Client: What is the target?

Consultant: It is venom protein family 1 protein 1, or possibly one domain of it. The site is a helical surface formed by two stretches that lie far apart in the sequence.

Client: I have a 65-residue minibinder to start from.

Target sequence: MKSFIVVLCCLFAITYGQTDLPAIRRNARFQRNLALVALHNQIFGAEGVENGLAKTQEEKVCILNVKEAALEEGNIVLDETVGKIIPEVERLSTSGTEAEIKAFLDKTDYPAYKKSAMNEFKQKIMTWIPAVQGKMAACRK

Starting binder: MDELKKAAKDFLKKAIEFQKENLDDAMDDEEIKFYEEMFEDVDYSWYEELKEEEGELKFFKEALE

The two are predicted to dock like this:
Amino acid sequence: MKSFIVVLCCLFAITYGQTDLPAIRRNARFQRNLALVALHNQIFGAEGVENGLAKTQEEKVCILNVKEAALEEGNIVLDETVGKIIPEVERLSTSGTEAEIKAFLDKTDYPAYKKSAMNEFKQKIMTWIPAVQGKMAACRK
Amino acid sequence: MDELKKAAKDFLKKAIEFQKENLDDAMDDEEIKFYEEMFEDVDYSWYEELKEEEGELKFFKEALE
């Protein structure tokens, strides 16, 4: 009797919130890709503003170097937030056993993960983007 | 400037439509609004370089692989 109720509750949880591994992989990769474009848009936008204020070529080269470093750092920002799940999903997709994939799917509430990861990304860039632009502005002093 | 601003907004609209058509668990209104804010009117003069890399839709289609 308890086993039947537990099985039923698990079935509802699986049906209600379940996506398969390929669906999670596609969504997670899309989310990282869109966030990457948005992040690049913000970094290049900051570069555009600061280049418009720069008076010398030396200042513009300094701003460019800050931009290039920020583009590299941006991958870390993405991988710590919206891309956090991707290494495990790619590993499971490539070489995961059926048991490993099932355990991952049973433990993973992907819709909840996605919202949490997006919020982490939002919080991270709220301070990081202004800091990048501040480094560019320091080039003009 | 207005042309680049429109291109960036058009890119986001394409991305939103792509994910509705091709992905389970589409972005909700709050997630979309966040991206709309990140694509707000700012200097997008750099966006011509992004357009030259043409791969916006290809970029998202690779997620389907």

How do we judge changes to it?

Consultant: Each variant is compared with the reference, the best design so far. All structures and binding effects here are computed, and none is measured in an experiment. Swaps are always in the binder, and the target's site spans roughly Arg25 to Gly45 and Tyr110 to Ile125.

Client: What do Y35S and A63N do?

Consultant: They are predicted to weaken binding sharply, leaving no reliable pose. Tyr35, in the binder's second helix, packs against the target's Leu34, Ala35, Ala38 and Met118, while Ala63, in the fourth, meets target Phe30. Small polar replacements probably suit these greasy surfaces poorly, though either swap could be responsible.

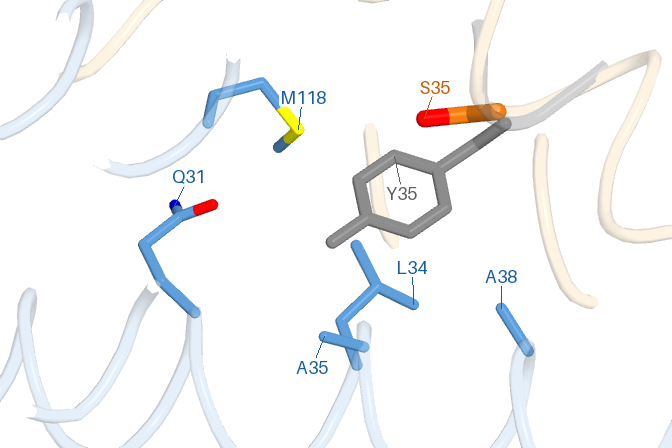
Y35S near target Leu34, Ala35, Ala38 and Met118, with the old side chain gray, the new one orange and target residues blue. Throughout, dashed lines are the polar contacts of just the one model drawn; some don't hold up in repeat predictions, and the text doesn't count them.

Client: How about A26M with F60M?

Consultant: This pair is predicted to impair binding severely, and no dependable pose emerges. The binder's loop residue Ala26 only grazes target Lys114, and its Phe60 has no steady target contact, so the contacts don't explain the loss.

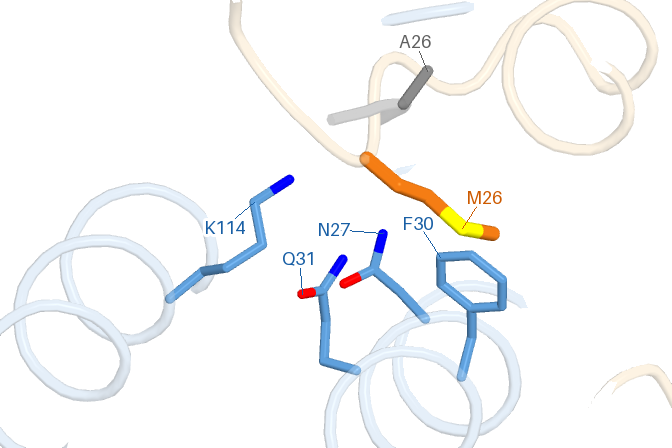
A26M beside target Asn27, Phe30, Gln31 and Lys114.

Client: And Q19Y with F39V?

Consultant: Predicted binding is much weaker, with the binder's placement uncertain. Gln19, in its first helix, rests on target Phe30, and Phe39, in its second, covers target Val37 and Ala38. Tyrosine may crowd the first spot, or valine may underfill the second.

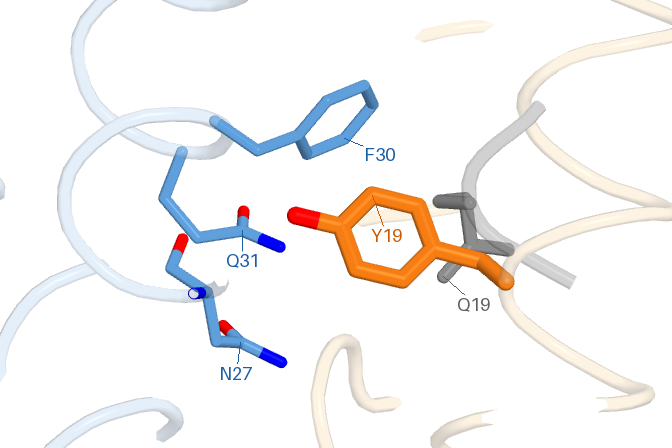
Q19Y laid onto the reference pose, with target Asn27, Phe30 and Gln31.

Client: What happens with L23F and M27L?

Consultant: They are predicted to improve binding, so this variant becomes the reference. Both sit in the loop after the binder's first helix. Phe23 meets target Arg26, Asn27 and Phe30 as leucine did, perhaps more fully with its broad ring. Leu27 only brushes target Leu34, where methionine packed. Binder Glu31 gains contact with target Met118, while binder Asp25 loses its salt bridge to Lys114. Neither swap can be credited alone.

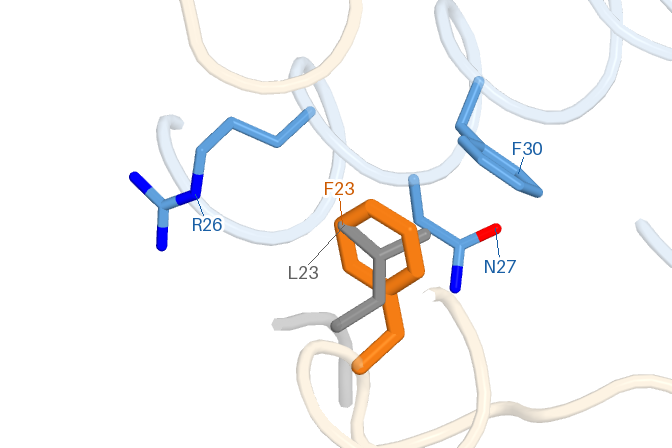
L23F with target Arg26, Asn27 and Phe30.

Client: What about F34K and E65M?

Consultant: Together they are predicted to impair binding heavily, and the pose becomes unreliable. Phe34, in the binder's second helix, lies against target Met118, Phe121, Lys122 and Ile125. Lysine would bring a charge to that largely nonpolar patch, next to another positive charge. That is a plausible cause, but the binder's terminal Glu65, with its backbone hydrogen bond to target Arg25, changes too.

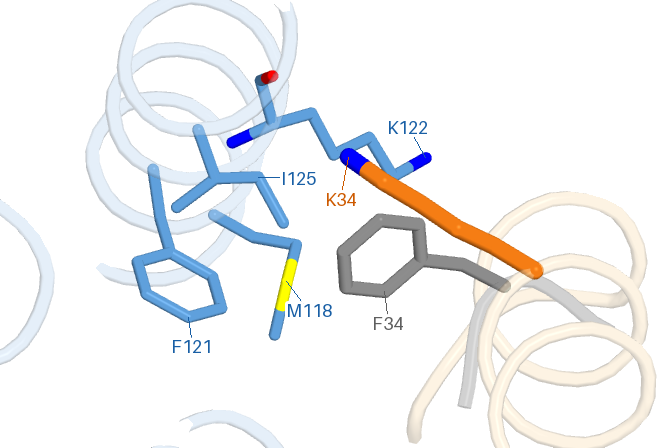
F34K laid onto the reference pose, with target Met118, Phe121, Lys122 and Ile125.

Client: How do A15L and D43I fare?

Consultant: They are predicted to weaken binding greatly, with no trustworthy pose. Ala15, in the binder's first helix, lightly touches target Phe30 and Leu34, and its loop residue Asp43 skims target Asn41, Phe44, Gly45 and Gly48. A light contact need not mean spare room, and either bulky replacement might not fit.

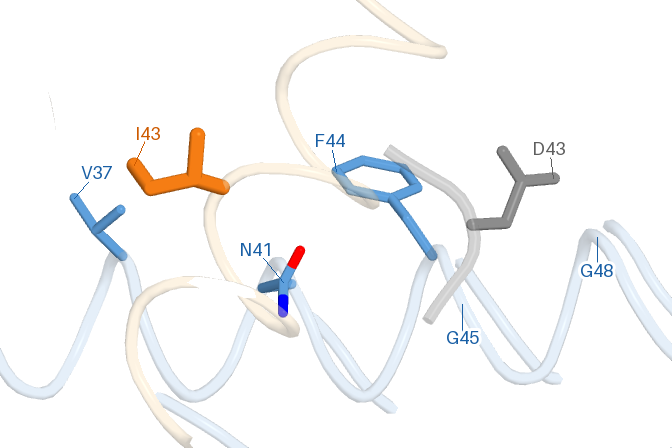
D43I laid onto the reference pose, with target Asn41, Phe44, Gly45 and Gly48.

Client: And Q19F with E49D?

Consultant: The prediction is a large loss of binding, without a settled pose. Glu49, in the binder's third helix, has no steady target contact, although aspartate could destabilize the helix. With tyrosine and phenylalanine both appearing in poor variants, binder position 19 may lack room for a ring beside target Phe30.

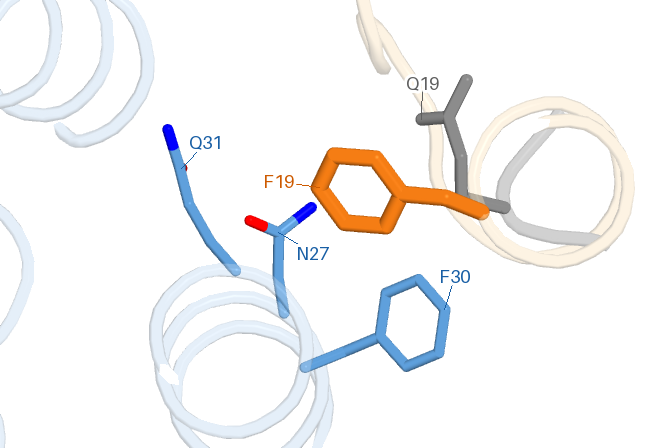
Q19F near target Asn27, Phe30 and Gln31.

Client: What comes of F23T and F59K?

Consultant: These swaps are predicted to impair binding badly, and the complex cannot be placed with confidence. Binder Phe23 covers target Arg26, Asn27 and Phe30, while Phe59, in the fourth helix, spans target Phe30, Asn33, Leu34 and Val37. Trading both rings for polar side chains likely strips away nonpolar packing.

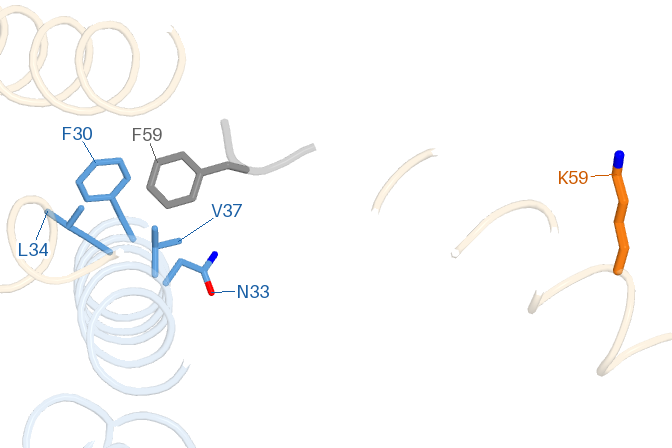
F59K laid onto the reference pose, with target Phe30, Asn33, Leu34 and Val37.

Client: What about Q19S and D43S?

Consultant: This variant is predicted to strengthen binding and takes over as the reference. Binder Ser19 still meets target Phe30. Ser43 goes beyond aspartate's glancing contacts, making a backbone hydrogen bond to target Asn41 and packing on Phe44. Binder Leu27 now packs on target Phe30 and Leu34, though binder Asp28 loses its salt bridge to Lys115. Smaller side chains may let the surfaces settle closer.

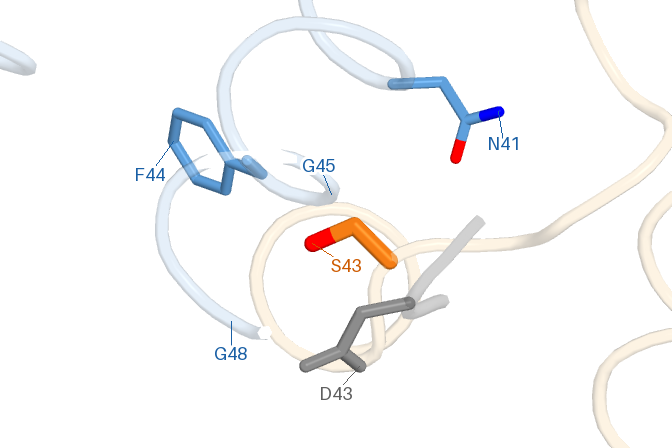
D43S with target Asn41, Phe44, Gly45 and Gly48.

Client: And D41N with S45E?

Consultant: They are predicted to improve binding, and both carry forward. The binder's loop position 41 keeps its backbone hydrogen bond to the target's Asn41, and position 45, in the third helix, stays against target Phe44. The gains are nearby: binder Trp46 hydrogen-bonds to the backbone of target Val37, and binder Glu49 reaches Phe44. Binder Glu30 loses a salt bridge to target Lys122. The third helix may simply sit better.

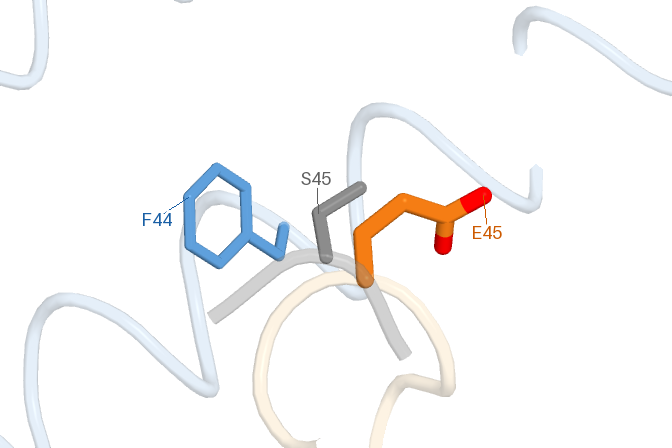
S45E beside target Phe44.

Client: What do S19Q and N41Q do?

Consultant: They are predicted to weaken binding substantially. The restored Gln19 still contacts target Phe30, but binder Gln41 loses the hydrogen bond and hardly reaches target Asn41. Binder Ala15 also comes off target Leu34, and binder Asp25 loses contacts with Pro111 and Lys114. Extra length at either position could be upsetting the fit.

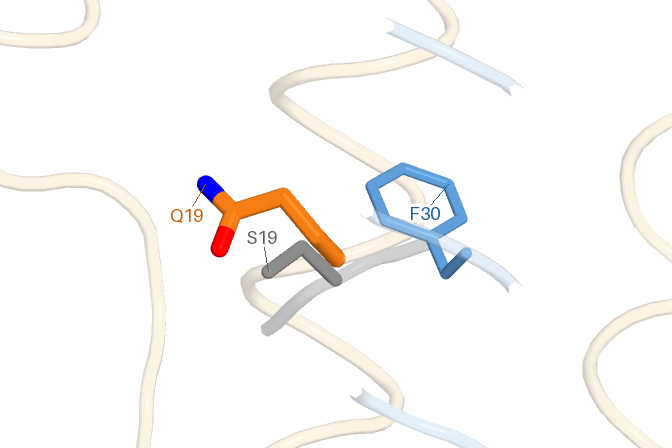
S19Q beside target Phe30.

Client: How about F23E and N41L?

Consultant: Here the modelled binding is far weaker. Binder Glu23 holds no steady contact where the ring covered target Arg26, Asn27 and Phe30, and nearby Asp25 lets go of target Asn27 and Pro111. Binder Leu41 keeps its backbone hydrogen bond, so suspicion falls mainly on position 23, where an acid seems a poor substitute for nonpolar bulk, even near an arginine.

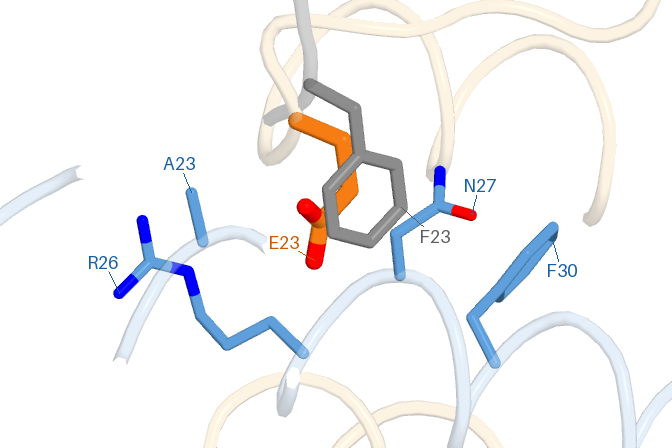
F23E with target Ala23, Arg26, Asn27 and Phe30.

Client: And D25S with S43L?

Consultant: The pair is predicted to impair binding strongly. Binder Ser25 keeps the backbone hydrogen bonds to target Asn27 and Lys114, but lacks aspartate's packing on Pro111 and Lys114 and its Lys114 salt bridge, which the reference has regained. Leu43 loses serine's hydrogen bond and packing. The pose shifts, and binder Asn41 and Trp46 lose contacts with target Asn41. As with isoleucine, bulk at 43 may be unwelcome.

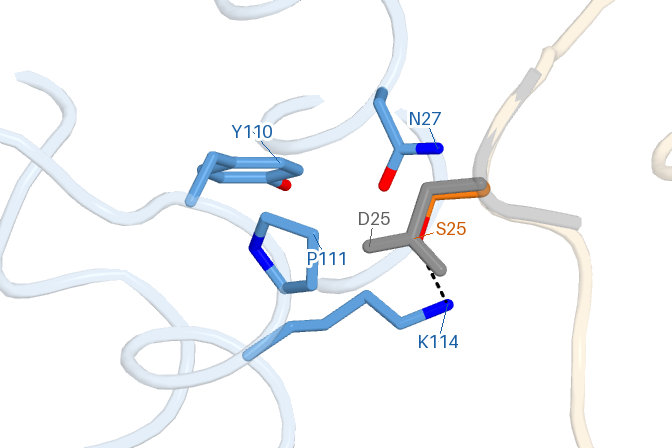
D25S with target Asn27, Tyr110, Pro111 and Lys114.

Client: What happens with E30Q and F39E?

Consultant: Binding is predicted to weaken considerably. Binder position 30 just grazes target Lys122 either way. Phe39 packs on target Val37, Ala38 and Asn41, whereas Glu39 only brushes Asn41, and binder Ser43 and Trp46 lose their hydrogen bonds. Together with the valine variant, this suggests that the patch favors a large nonpolar side chain.

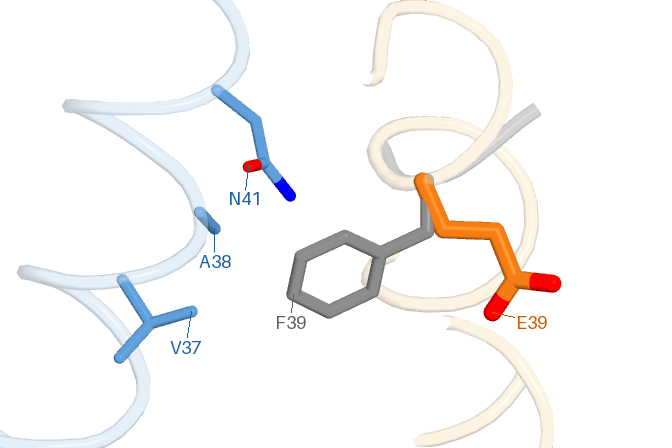
F39E with target Val37, Ala38 and Asn41.

Client: What about D2E and W46F?

Consultant: They are predicted to strengthen binding, giving a new reference. Position 2, in the binder's first helix, has no steady target contact before or after. Phe46 packs on target Val37, His40, Asn41 and Phe44 just as tryptophan did, but cannot make its hydrogen bond. Binder Phe60 gains target Leu34, while binder Glu49 leaves Phe44. The smaller ring may fit better, though the contacts don't settle it.

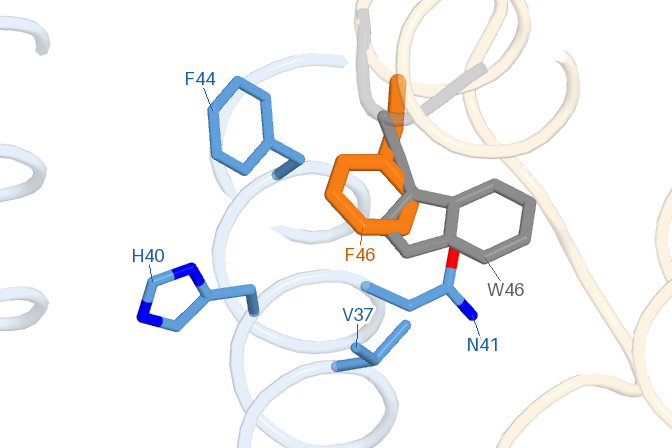
W46F with target Val37, His40, Asn41 and Phe44.

Client: And Y47F with L57E?

Consultant: These are predicted to impair binding markedly. Neither binder position, 47 in the third helix or 57 in a loop, steadily touches the target before or after. Yet binder Phe11 comes off target Leu34, and binder Phe59 loses its backbone hydrogen bond to Asn33 while gaining Leu34. The effect is presumably indirect, perhaps through the binder's own fold.

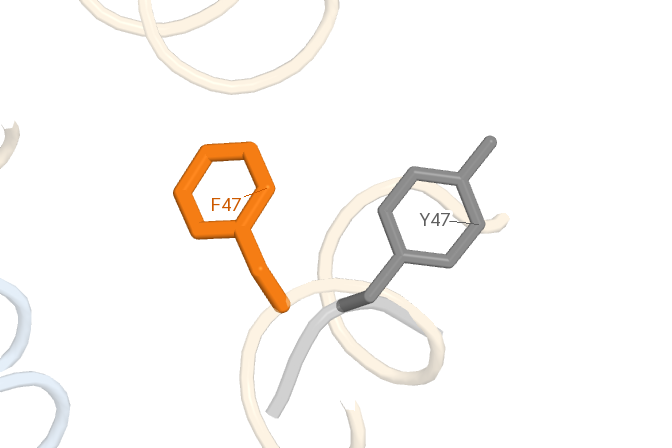
Y47F, with no target residue close enough to be drawn.

Client: How do E37D and L50N fare?

Consultant: A steep drop in binding is predicted. Binder position 37, in the second helix, skims target Gln42 either way, and Asn50, in the third, loses leucine's faint touch on target Val37. Binder Phe46 also leaves target His40 and Phe44, and Phe59 stops packing on Asn33. Aspartate and asparagine both favor helices less than the residues they replace, which may loosen the scaffold.

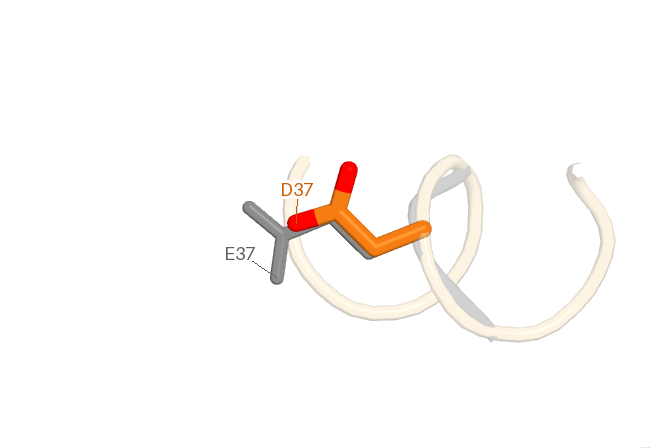
E37D, with no target residue near enough to be shown.

Client: What do F18L and L27S do?

Consultant: They are predicted to weaken binding drastically, leaving no credible pose. Phe18, in the binder's first helix, packs on target Phe30, and binder Leu27 covers Phe30 and Leu34. Shrinking both probably leaves that hydrophobic patch poorly covered.

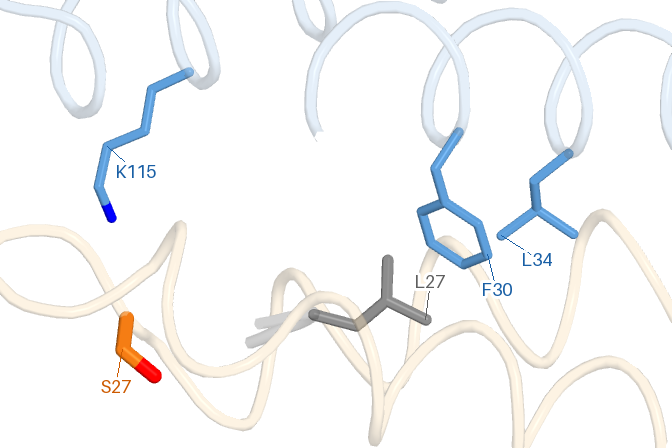
L27S laid onto the reference pose, with target Phe30, Leu34 and Lys115.

Client: Which design is best overall?

Consultant: The one carrying D2E, Q19S, L23F, M27L, D41N, D43S, S45E and W46F. It is predicted to bind far better than the starting design, with a confidently modelled interface.

Final binder: MEELKKAAKDFLKKAIEFSKENFDDALDDEEIKFYEEMFENVSYEFYEELKEEEGELKFFKEALE

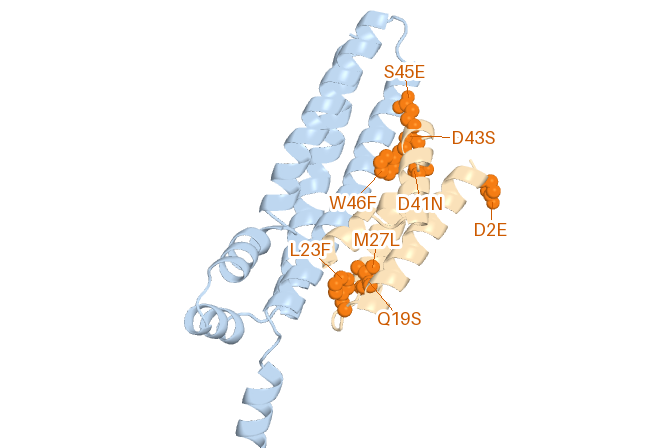
The whole final complex, with the target pale blue, the binder pale orange and side chains that differ from the start as orange spheres.

Client: So what does this target want from a binder?

Consultant: The predictions favor broad nonpolar coverage, much of it aromatic. Binder Phe18, Phe23, Leu27 and Phe60 gather around target Phe30. Binder Phe11, Tyr35, Phe39 and Phe59 cover the stretch from Leu34 to Ala38, and Phe46 reaches His40 and Phe44. Binder Phe34 and Met38 meet the other stretch, around Met118 to Ile125.

They also favor acids at binder positions 25 and 31 to pair with target Lys114, small serines at 19 and 43, and asparagine at 41, hydrogen-bonded through the backbone to the target's Asn41.

They disfavor charged or small polar replacements for the packing rings, bulk at 19 or 43, and changes that may unsettle the binder's fold, even away from the interface. Since every variant pairs two swaps, each single-position preference remains an inference.